# Antibody recognition of a Novosphingobium ABM domain-containing protein

The target, an ABM domain-containing protein from Novosphingobium: MAIGGLVRLVPKPGAEAELLERVRDIVEDVRGEPGNVVAYVLRDDANPDDVLMFELFADDAAIAAHRAAPHSHEKGPKIAALLAKPMESQFVETRESLG

The starting antibody Fv, with VH and VL each numbered sequentially: VH: EVKLVESGGGLVAPGGSLKLSCAASGFTFSKHIFSWVRQTPEKRLEWVAYINNDGSQKYYPDTVKGRFTISRDNAKNTLYLQMSSLKSEDTAIYYCIREENGDQYWGQGTTLTVSS VL: DVLMTQTPLSLPVSLGDQASISCRSSQTEGQINFWASVEWYLQKPGQSPKLLIYRHTSRASGVPDRFSGSGSGTDFTLKISRVEAEDLGVYYCFQNSGSHSTFGGGTKLEIK

Folding the sequences together gives this model.
Amino acid sequence: MAIGGLVRLVPKPGAEAELLERVRDIVEDVRGEPGNVVAYVLRDDANPDDVLMFELFADDAAIAAHRAAPHSHEKGPKIAALLAKPMESQFVETRESLG
Amino acid sequence: EVKLVESGGGLVAPGGSLKLSCAASGFTFSKHIFSWVRQTPEKRLEWVAYINNDGSQKYYPDTVKGRFTISRDNAKNTLYLQMSSLKSEDTAIYYCIREENGDQYWGQGTTLTVSS
Amino acid sequence: DVLMTQTPLSLPVSLGDQASISCRSSQTEGQINFWASVEWYLQKPGQSPKLLIYRHTSRASGVPDRFSGSGSGTDFTLKISRVEAEDLGVYYCFQNSGSHSTFGGGTKLEIK
Repeated sequence: MAIGGLVRLVPKPGAEAELLERVRDIVEDVRGEPGNVVAYVLRDDANPDDVLMFELFADDAAIAAHRAAPHSHEKGPKIAALLAKPMESQFVETRESLG
Repeated sequence: EVKLVESGGGLVAPGGSLKLSCAASGFTFSKHIFSWVRQTPEKRLEWVAYINNDGSQKYYPDTVKGRFTISRDNAKNTLYLQMSSLKSEDTAIYYCIREENGDQYWGQGTTLTVSS
Repeated sequence: DVLMTQTPLSLPVSLGDQASISCRSSQTEGQINFWASVEWYLQKPGQSPKLLIYRHTSRASGVPDRFSGSGSGTDFTLKISRVEAEDLGVYYCFQNSGSHSTFGGGTKLEIK
């Protein structure tokens, strides 16, 4: 059973393009993690300046490794600095076997 | 049956050192991450160390950083906490904890008292 | 420094009442809270703390459905829909951030 997160990132006015660029950059690092199943940067058609992320990990150990990863510590604060408000997030789990 | 047993607690003078052990059984030790958490006499809970499954990542709060070292021996199924430069505020019950998806496991605890 | 401010410190109830306990995370400037796992624990006298809720809203194994967790970002809540005698004790929230994990100060749930 895989575990994931749905995240909404709301940029400060004028930070929209930089936020998207930095989110795309860190998501590429996330895709390189051994326990990452998938990672996507998504557009919300109703709120097109917001950046949505979906990331799925194989298990709790993979999420713990992701939290502790150097790119999380190095790049995360720079992303947080571009936000108008704290990010919104929701943990999810797969209902289906993926294999 | 998952079992975690802490040992090595005792009475130590300020400035002293002590090494705690946590012996584990009933699961594949090398596939799990562990933490140490302490409970003070005032009943406050404090996280004090984290270690990932192969020991490549270790983290500590500022209150113990530089004084405490978490380690593991995956061949012996044992987690350790080496403590040095001990202070009276380190007096607590120390628990080892295995992370699990919805079924986290705590040991019974071992008591450290730091007193002159 | 990340702090978890837990309120109230004491929560007197009658059996069968609803109970609600709040935790608020302080965020240090620039710190991402996205992957932090908020957990809730119950400690009964003479026992180790036991996990009730992990990943914000997920009930641990064997935890009755009268316990529910909610919240995201910096504000998190544990709710007990009908308090039973076995629910009495001290509740702790915990933000598991990997590198900077922090417990709240505790809430004693007791009979008024």

All structures and binding changes described here are computational predictions, not experimental observations.

## Trial 1: VL G30→Y

Consider VL G30→Y, which is predicted to leave binding about the same. The glycine, in CDR-L1, only grazes target P77 and A80. The variant has no reliable modelled pose, so the placement of the tyrosine is uncertain. The starting design remains the current lead.

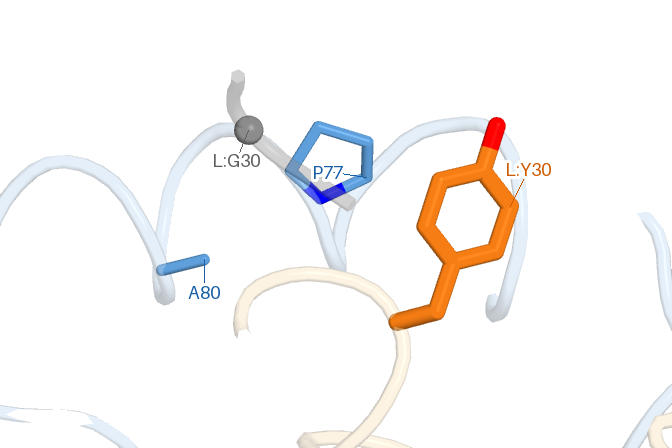
VL G30→Y laid onto the earlier pose near target P77 and A80, with the old side chain gray, the new one orange and target residues blue. Throughout, dashed lines are the polar contacts of just the one model drawn; a bond that most other predictions lack is treated as absent in the text.

## Trial 2: VH N101→I

The VH N101→I variant is predicted to bind more weakly than the current lead. The CDR-H3 asparagine rests against target D60, whereas the isoleucine variant cannot be placed with confidence. A polar amide is plausibly a better neighbor for a carboxylate than a branched hydrocarbon is. Asparagine stays.

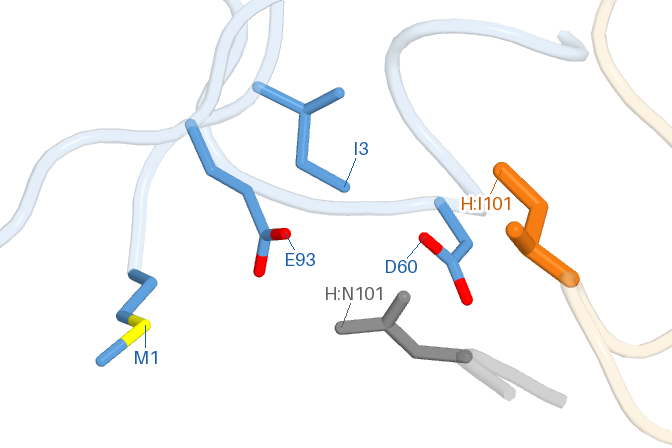
VH N101→I with target M1, I3, D60 and E93.

## Trial 3: VL R55→W

The CDR-L2 substitution VL R55→W is expected to weaken binding. Arginine lies against target I3 and F91 and forms salt bridges with D60 and E93. Tryptophan offers nonpolar surface but no charge, and the variant finds no dependable pose. Loss of charge pairing is a likely cause, and arginine is retained.

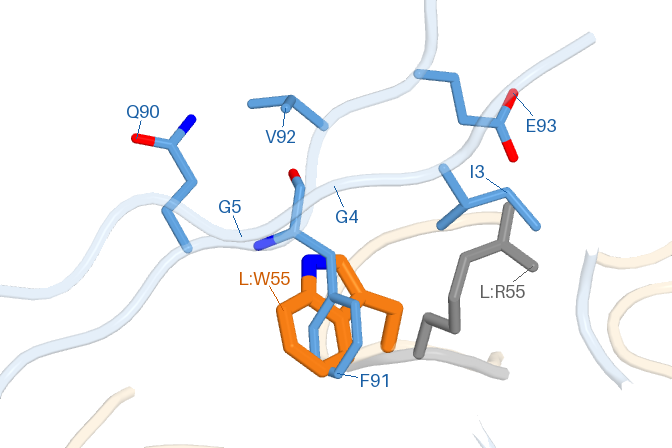
VL R55→W laid onto the earlier pose, near target I3, F91 and E93.

## Trial 4: VL S37→A

In the model, VL S37→A looks neither better nor worse than the current lead. The CDR-L1 serine brushes target R67, while alanine packs against F91, and VH N101 gains a hydrogen bond to R67. These contacts bring no evident net benefit, so the substitution is set aside.

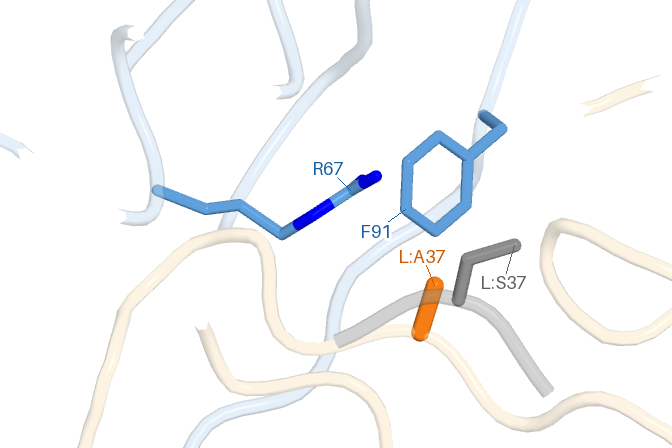
VL S37→A with target R67 and F91.

## Trial 5: VL S58→N

Following VL S58→N, predicted binding is essentially unchanged. This CDR-L2 serine has no lasting contact with the target, and the longer asparagine only just reaches E93. The position appears peripheral, and serine stays.

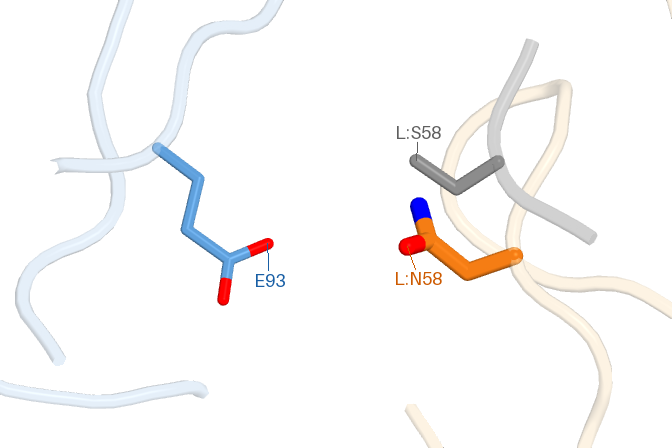
VL S58→N with target E93.

## Trial 6: VL S97→N

Under VL S97→N, computed binding is about the same. The CDR-L3 serine skims target R67, and asparagine skims both R67 and H73, while VL N33 settles against R67. Exchanging small polar residues at such a loose contact seems to matter little. The current lead stands.

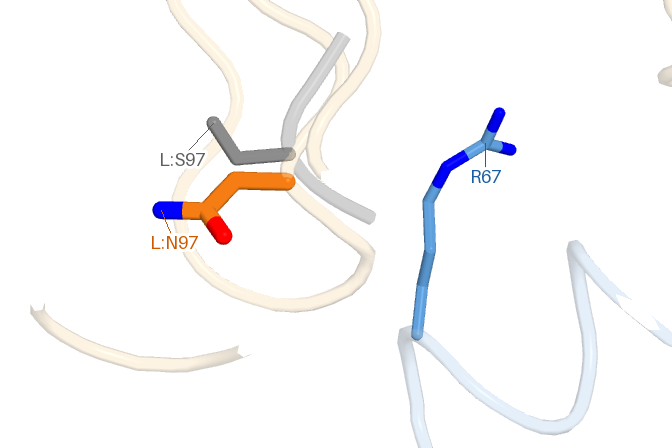
VL S97→N with target R67.

## Trial 7: VL G98→W

Consider VL G98→W, which tends to leave predicted binding where it is. The CDR-L3 glycine hardly meets target R67, whereas tryptophan spreads over D60, I63, A64 and R67. However, VH Y59 loses its hydrogen bond to the target A68 backbone, VH N101 leaves D60, and VL R55 loses its salt bridge to D60. Gains and losses may cancel, and glycine is kept.

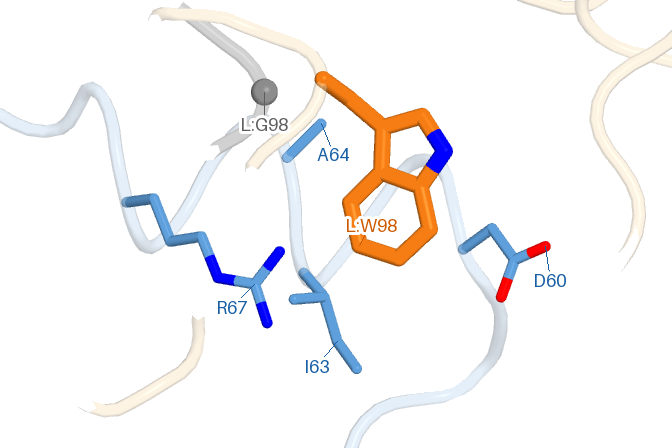
VL G98→W with target D60, I63, A64 and R67, the old binder laid onto the new pose.

## Trial 8: VL S99→A

The VL S99→A variant has modelled binding on par with the current lead. Serine and alanine both pack against target H73 from CDR-L3, suggesting that the hydroxyl contributes little here. The substitution is not adopted.

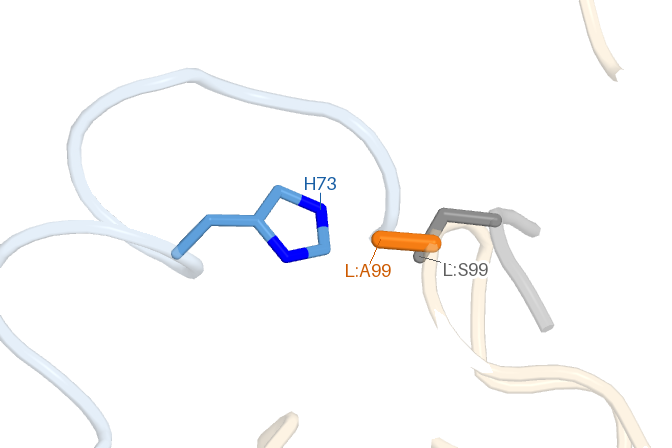
VL S99→A with target H73.

## Trial 9: VL I32→T

The CDR-L1 substitution VL I32→T is predicted to strengthen binding. Isoleucine packs against target M87, while the smaller, more polar threonine makes only glancing contact with G76, A80 and M87. These lighter contacts do not explain the gain. The variant becomes the current lead.

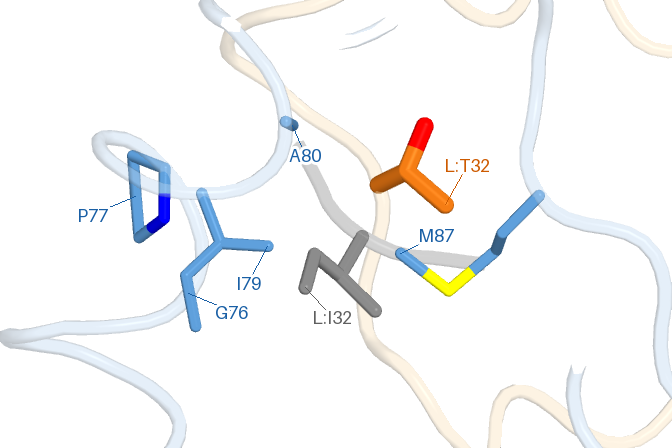
VL I32→T with target G76, A80 and M87.

## Trial 10: VL W35→L

The VL W35→L variant looks like a far better binder than the current lead in the prediction. From CDR-L1, tryptophan contacts target G4, G5, E55, F57, I63, H66 and F91, with hydrogen bonds to E55 and H66. Leucine gives up those bonds and packs against G5, V7, F57 and F91, keeping the backbone hydrogen bond to R67.

These strand residues form a largely nonpolar site, which a compact aliphatic side chain may fit more comfortably than a rigid indole. Leucine joins VL T32 in the current lead.

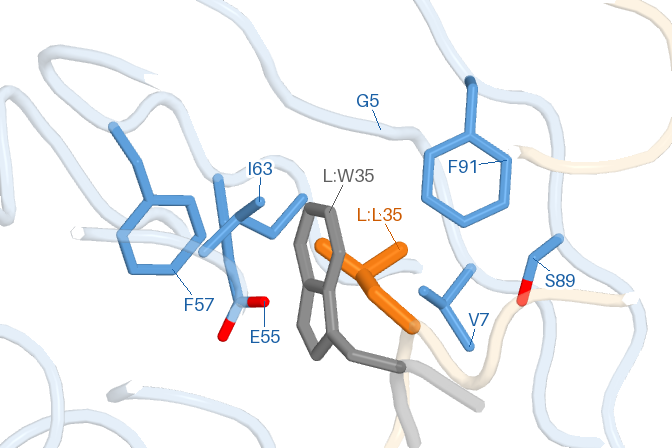
VL W35→L with target G5, V7, E55, F57 and F91.

## Trial 11: VL T32→Y and VL S99→E

Following VL T32→Y and VL S99→E together, the complex shows improved predicted binding. In CDR-L1, threonine's faint contact with target M87 gives way to tyrosine packing on helical G76 and P77, a surface well suited to a flat ring. In CDR-L3, serine packs against and hydrogen bonds to target H73, whereas glutamate has no persistent partner.

The wider interface also shifts. VH I33 gains contact with target D60 and A61, and VH Y50 moves from A68 to A64. The VH Y59 hydrogen bond to A68 and the VL R55 salt bridge to D60 are lost. Neither substitution can be credited alone, and both are carried forward.

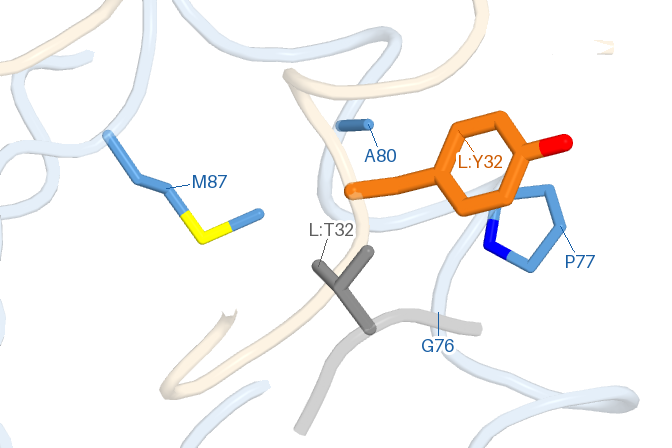
VL T32→Y with target G76, P77, A80 and M87, the old binder laid onto the new pose.

## Trial 12: VL N96→V

Under VL N96→V, binding is expected to be largely unaffected. Valine preserves the CDR-L3 asparagine's packing against target R67 but loses its hydrogen bond. VL N33 gains contact with R67 and VL L35 with E55, while VH I33 leaves A61 and VH Q57 leaves A65. The hydrogen bond appears dispensable, but with no gain, asparagine stays.

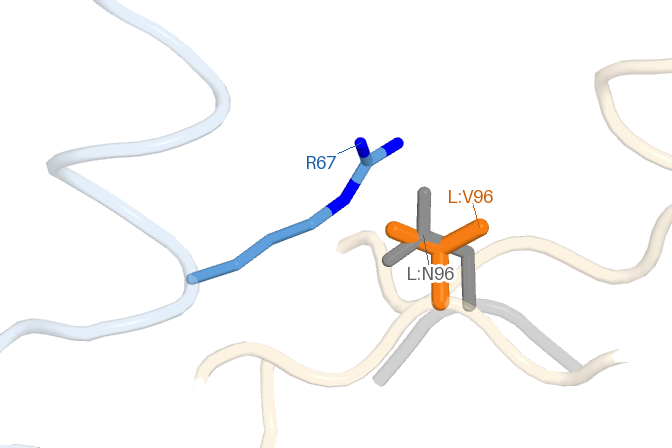
VL N96→V with target R67.

## Trial 13: VL F34→L

Consider VL F34→L, which leaves modelled binding roughly level. The CDR-L1 phenylalanine contacts target I26, M53, I79 and M87, while leucine contacts V7, M53 and H66. VL Y32 leaves P77 and takes over I79 and M87, and framework VL S72 loses touch with target E88. This hydrophobic patch seems to accept either side chain, perhaps because the neighboring tyrosine compensates. Phenylalanine is retained.

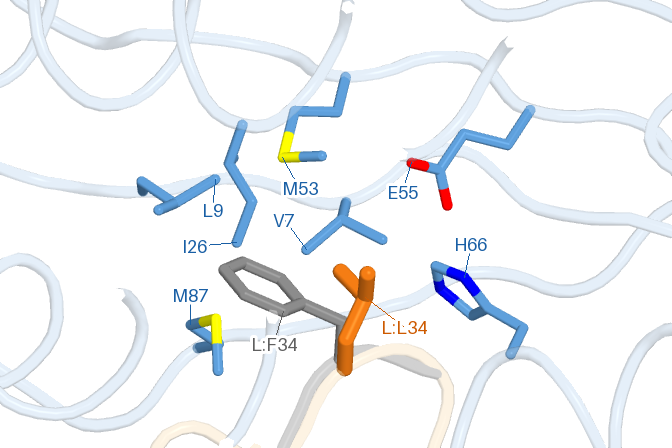
VL F34→L with target V7, I26, M53, H66 and M87.

## Trial 14: VL G98→L

The VL G98→L variant is predicted to bind far more weakly than the current lead. Where glycine grazes target R67, leucine packs against R67, A68 and H73. VL R55 regains its salt bridge to D60 and VL E99 hydrogen bonds to H73, but VH I33 loses D60 and A61, and VH N101 loses its backbone hydrogen bond to D60.

Disturbed VH contacts may be responsible. Bulk alone is an incomplete explanation, since tryptophan is tolerated here in the starting design, even with VH losses of its own. Glycine stays.

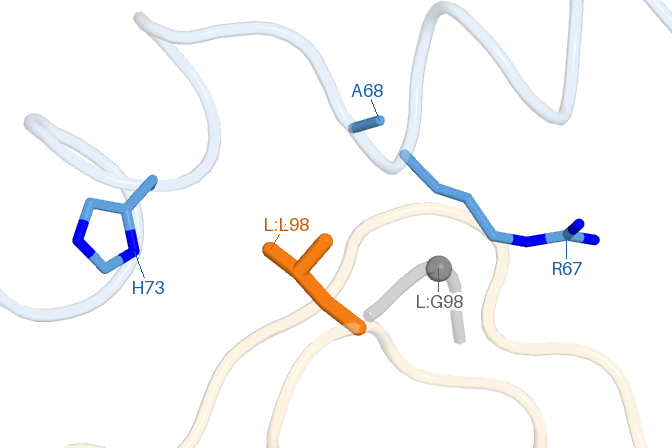
VL G98→L with target R67, A68 and H73.

## Trial 15: VL L35→H

The CDR-L1 substitution VL L35→H is computed to weaken binding greatly. Histidine keeps leucine's contacts with target G5, F57, H66 and F91 and the backbone bond to R67, and adds a hydrogen bond to E55. It loses V7, however, and VL S72 leaves target E88.

Both histidine and tryptophan bond to E55 and miss V7, and both fare much worse than leucine. Nonpolar fit therefore seems to count for more than hydrogen bonding at this site. Leucine is kept.

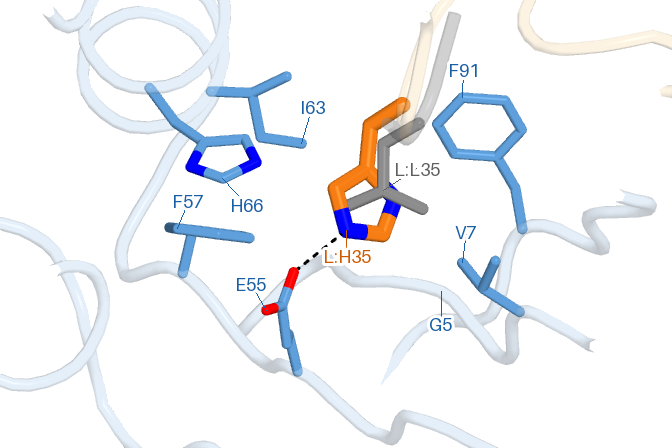
VL L35→H with target G5, V7, E55, F57, H66 and F91.

## Trial 16: VH N101→I and VL R55→E

With VH N101→I and VL R55→E together, the variant looks like a far worse binder in the model. In the current lead, the asparagine hydrogen bonds to target D60 through side chain and backbone, while the arginine contacts I3 and F91 and pairs with E93. The variant yields no trustworthy pose.

Isoleucine removes a polar partner for D60, and glutamate would bring negative charge to an acidic patch. Both may hurt, though their shares cannot be separated. Neither is adopted.

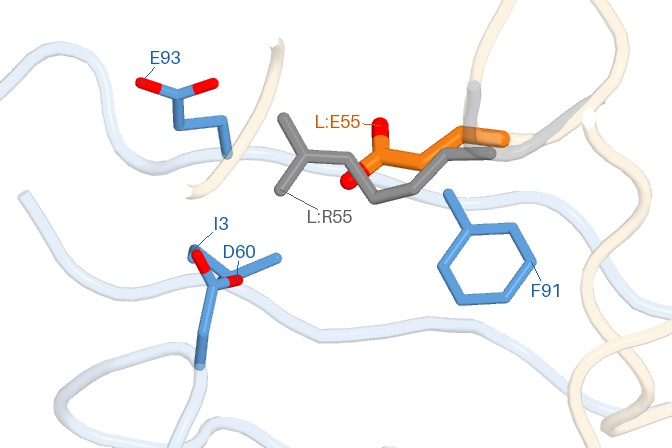
VL R55→E laid onto the earlier pose, with target I3, D60, F91 and E93.

## Trial 17: VL N33→E

Following VL N33→E, the complex shows stronger predicted binding. The CDR-L1 asparagine only brushes target R67, whereas glutamate packs against it. VL F34 also gains contact with target H66, and VL L35 with E55. Greater reach and complementary charge plausibly help, although no salt bridge is modelled. The variant becomes the current lead.

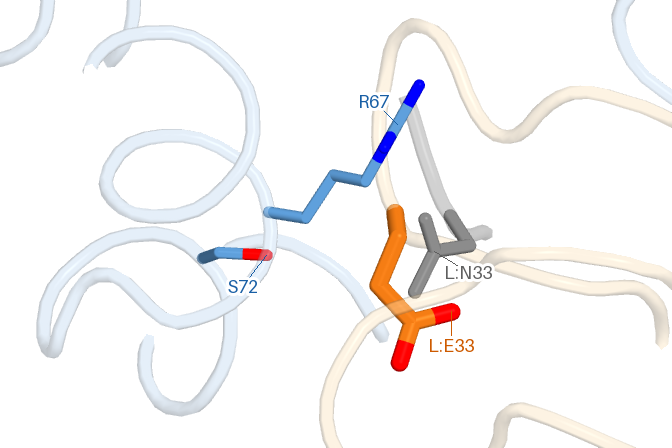
VL N33→E with target R67 and S72.

## The resulting design

The best design overall carries VL I32→Y, N33→E, W35→L and S99→E, with VH unchanged. It has a confidently modelled interface and is predicted to bind far better than the starting design.

Its sequence: VH: EVKLVESGGGLVAPGGSLKLSCAASGFTFSKHIFSWVRQTPEKRLEWVAYINNDGSQKYYPDTVKGRFTISRDNAKNTLYLQMSSLKSEDTAIYYCIREENGDQYWGQGTTLTVSS VL: DVLMTQTPLSLPVSLGDQASISCRSSQTEGQYEFLASVEWYLQKPGQSPKLLIYRHTSRASGVPDRFSGSGSGTDFTLKISRVEAEDLGVYYCFQNSGEHSTFGGGTKLEIK

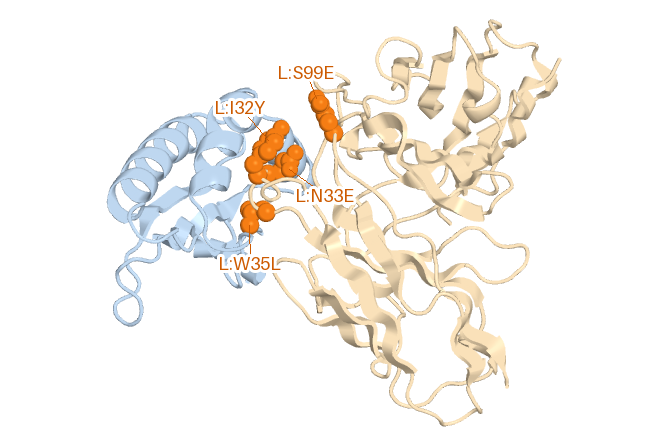
The final complex, with the target pale blue, the binder pale orange and side chains that differ from the start as orange spheres.

## What the target wants from a binder

The predictions favor an interface centered on CDR-L1. VL 35 is best served by leucine, compact and nonpolar against target G5, V7, F57 and F91. VL 34 suits a hydrophobic residue, phenylalanine or leucine, near target M53. Glutamate is preferred to asparagine at VL 33, beside target R67. Tyrosine at VL 32 covers the helix around target G76 and P77, though its benefit is predicted only jointly with VL E99.

The target's acidic residues appear to want polar or positive partners: VH N101 for D60 and VL R55 for E93. VH I33, Y50, Q57 and Y59 add packing along the helix from target D60 to A68. The substitutions tried at VL 37, 58, 96 and 97 make little predicted difference.

The predictions argue against histidine or tryptophan at VL 35, leucine at VL 98, isoleucine at VH 101, and giving up the positive charge at VL 55. They favor side chains that fit their site and preserve neighboring contacts over those that merely add a hydrogen bond or touch more of the target.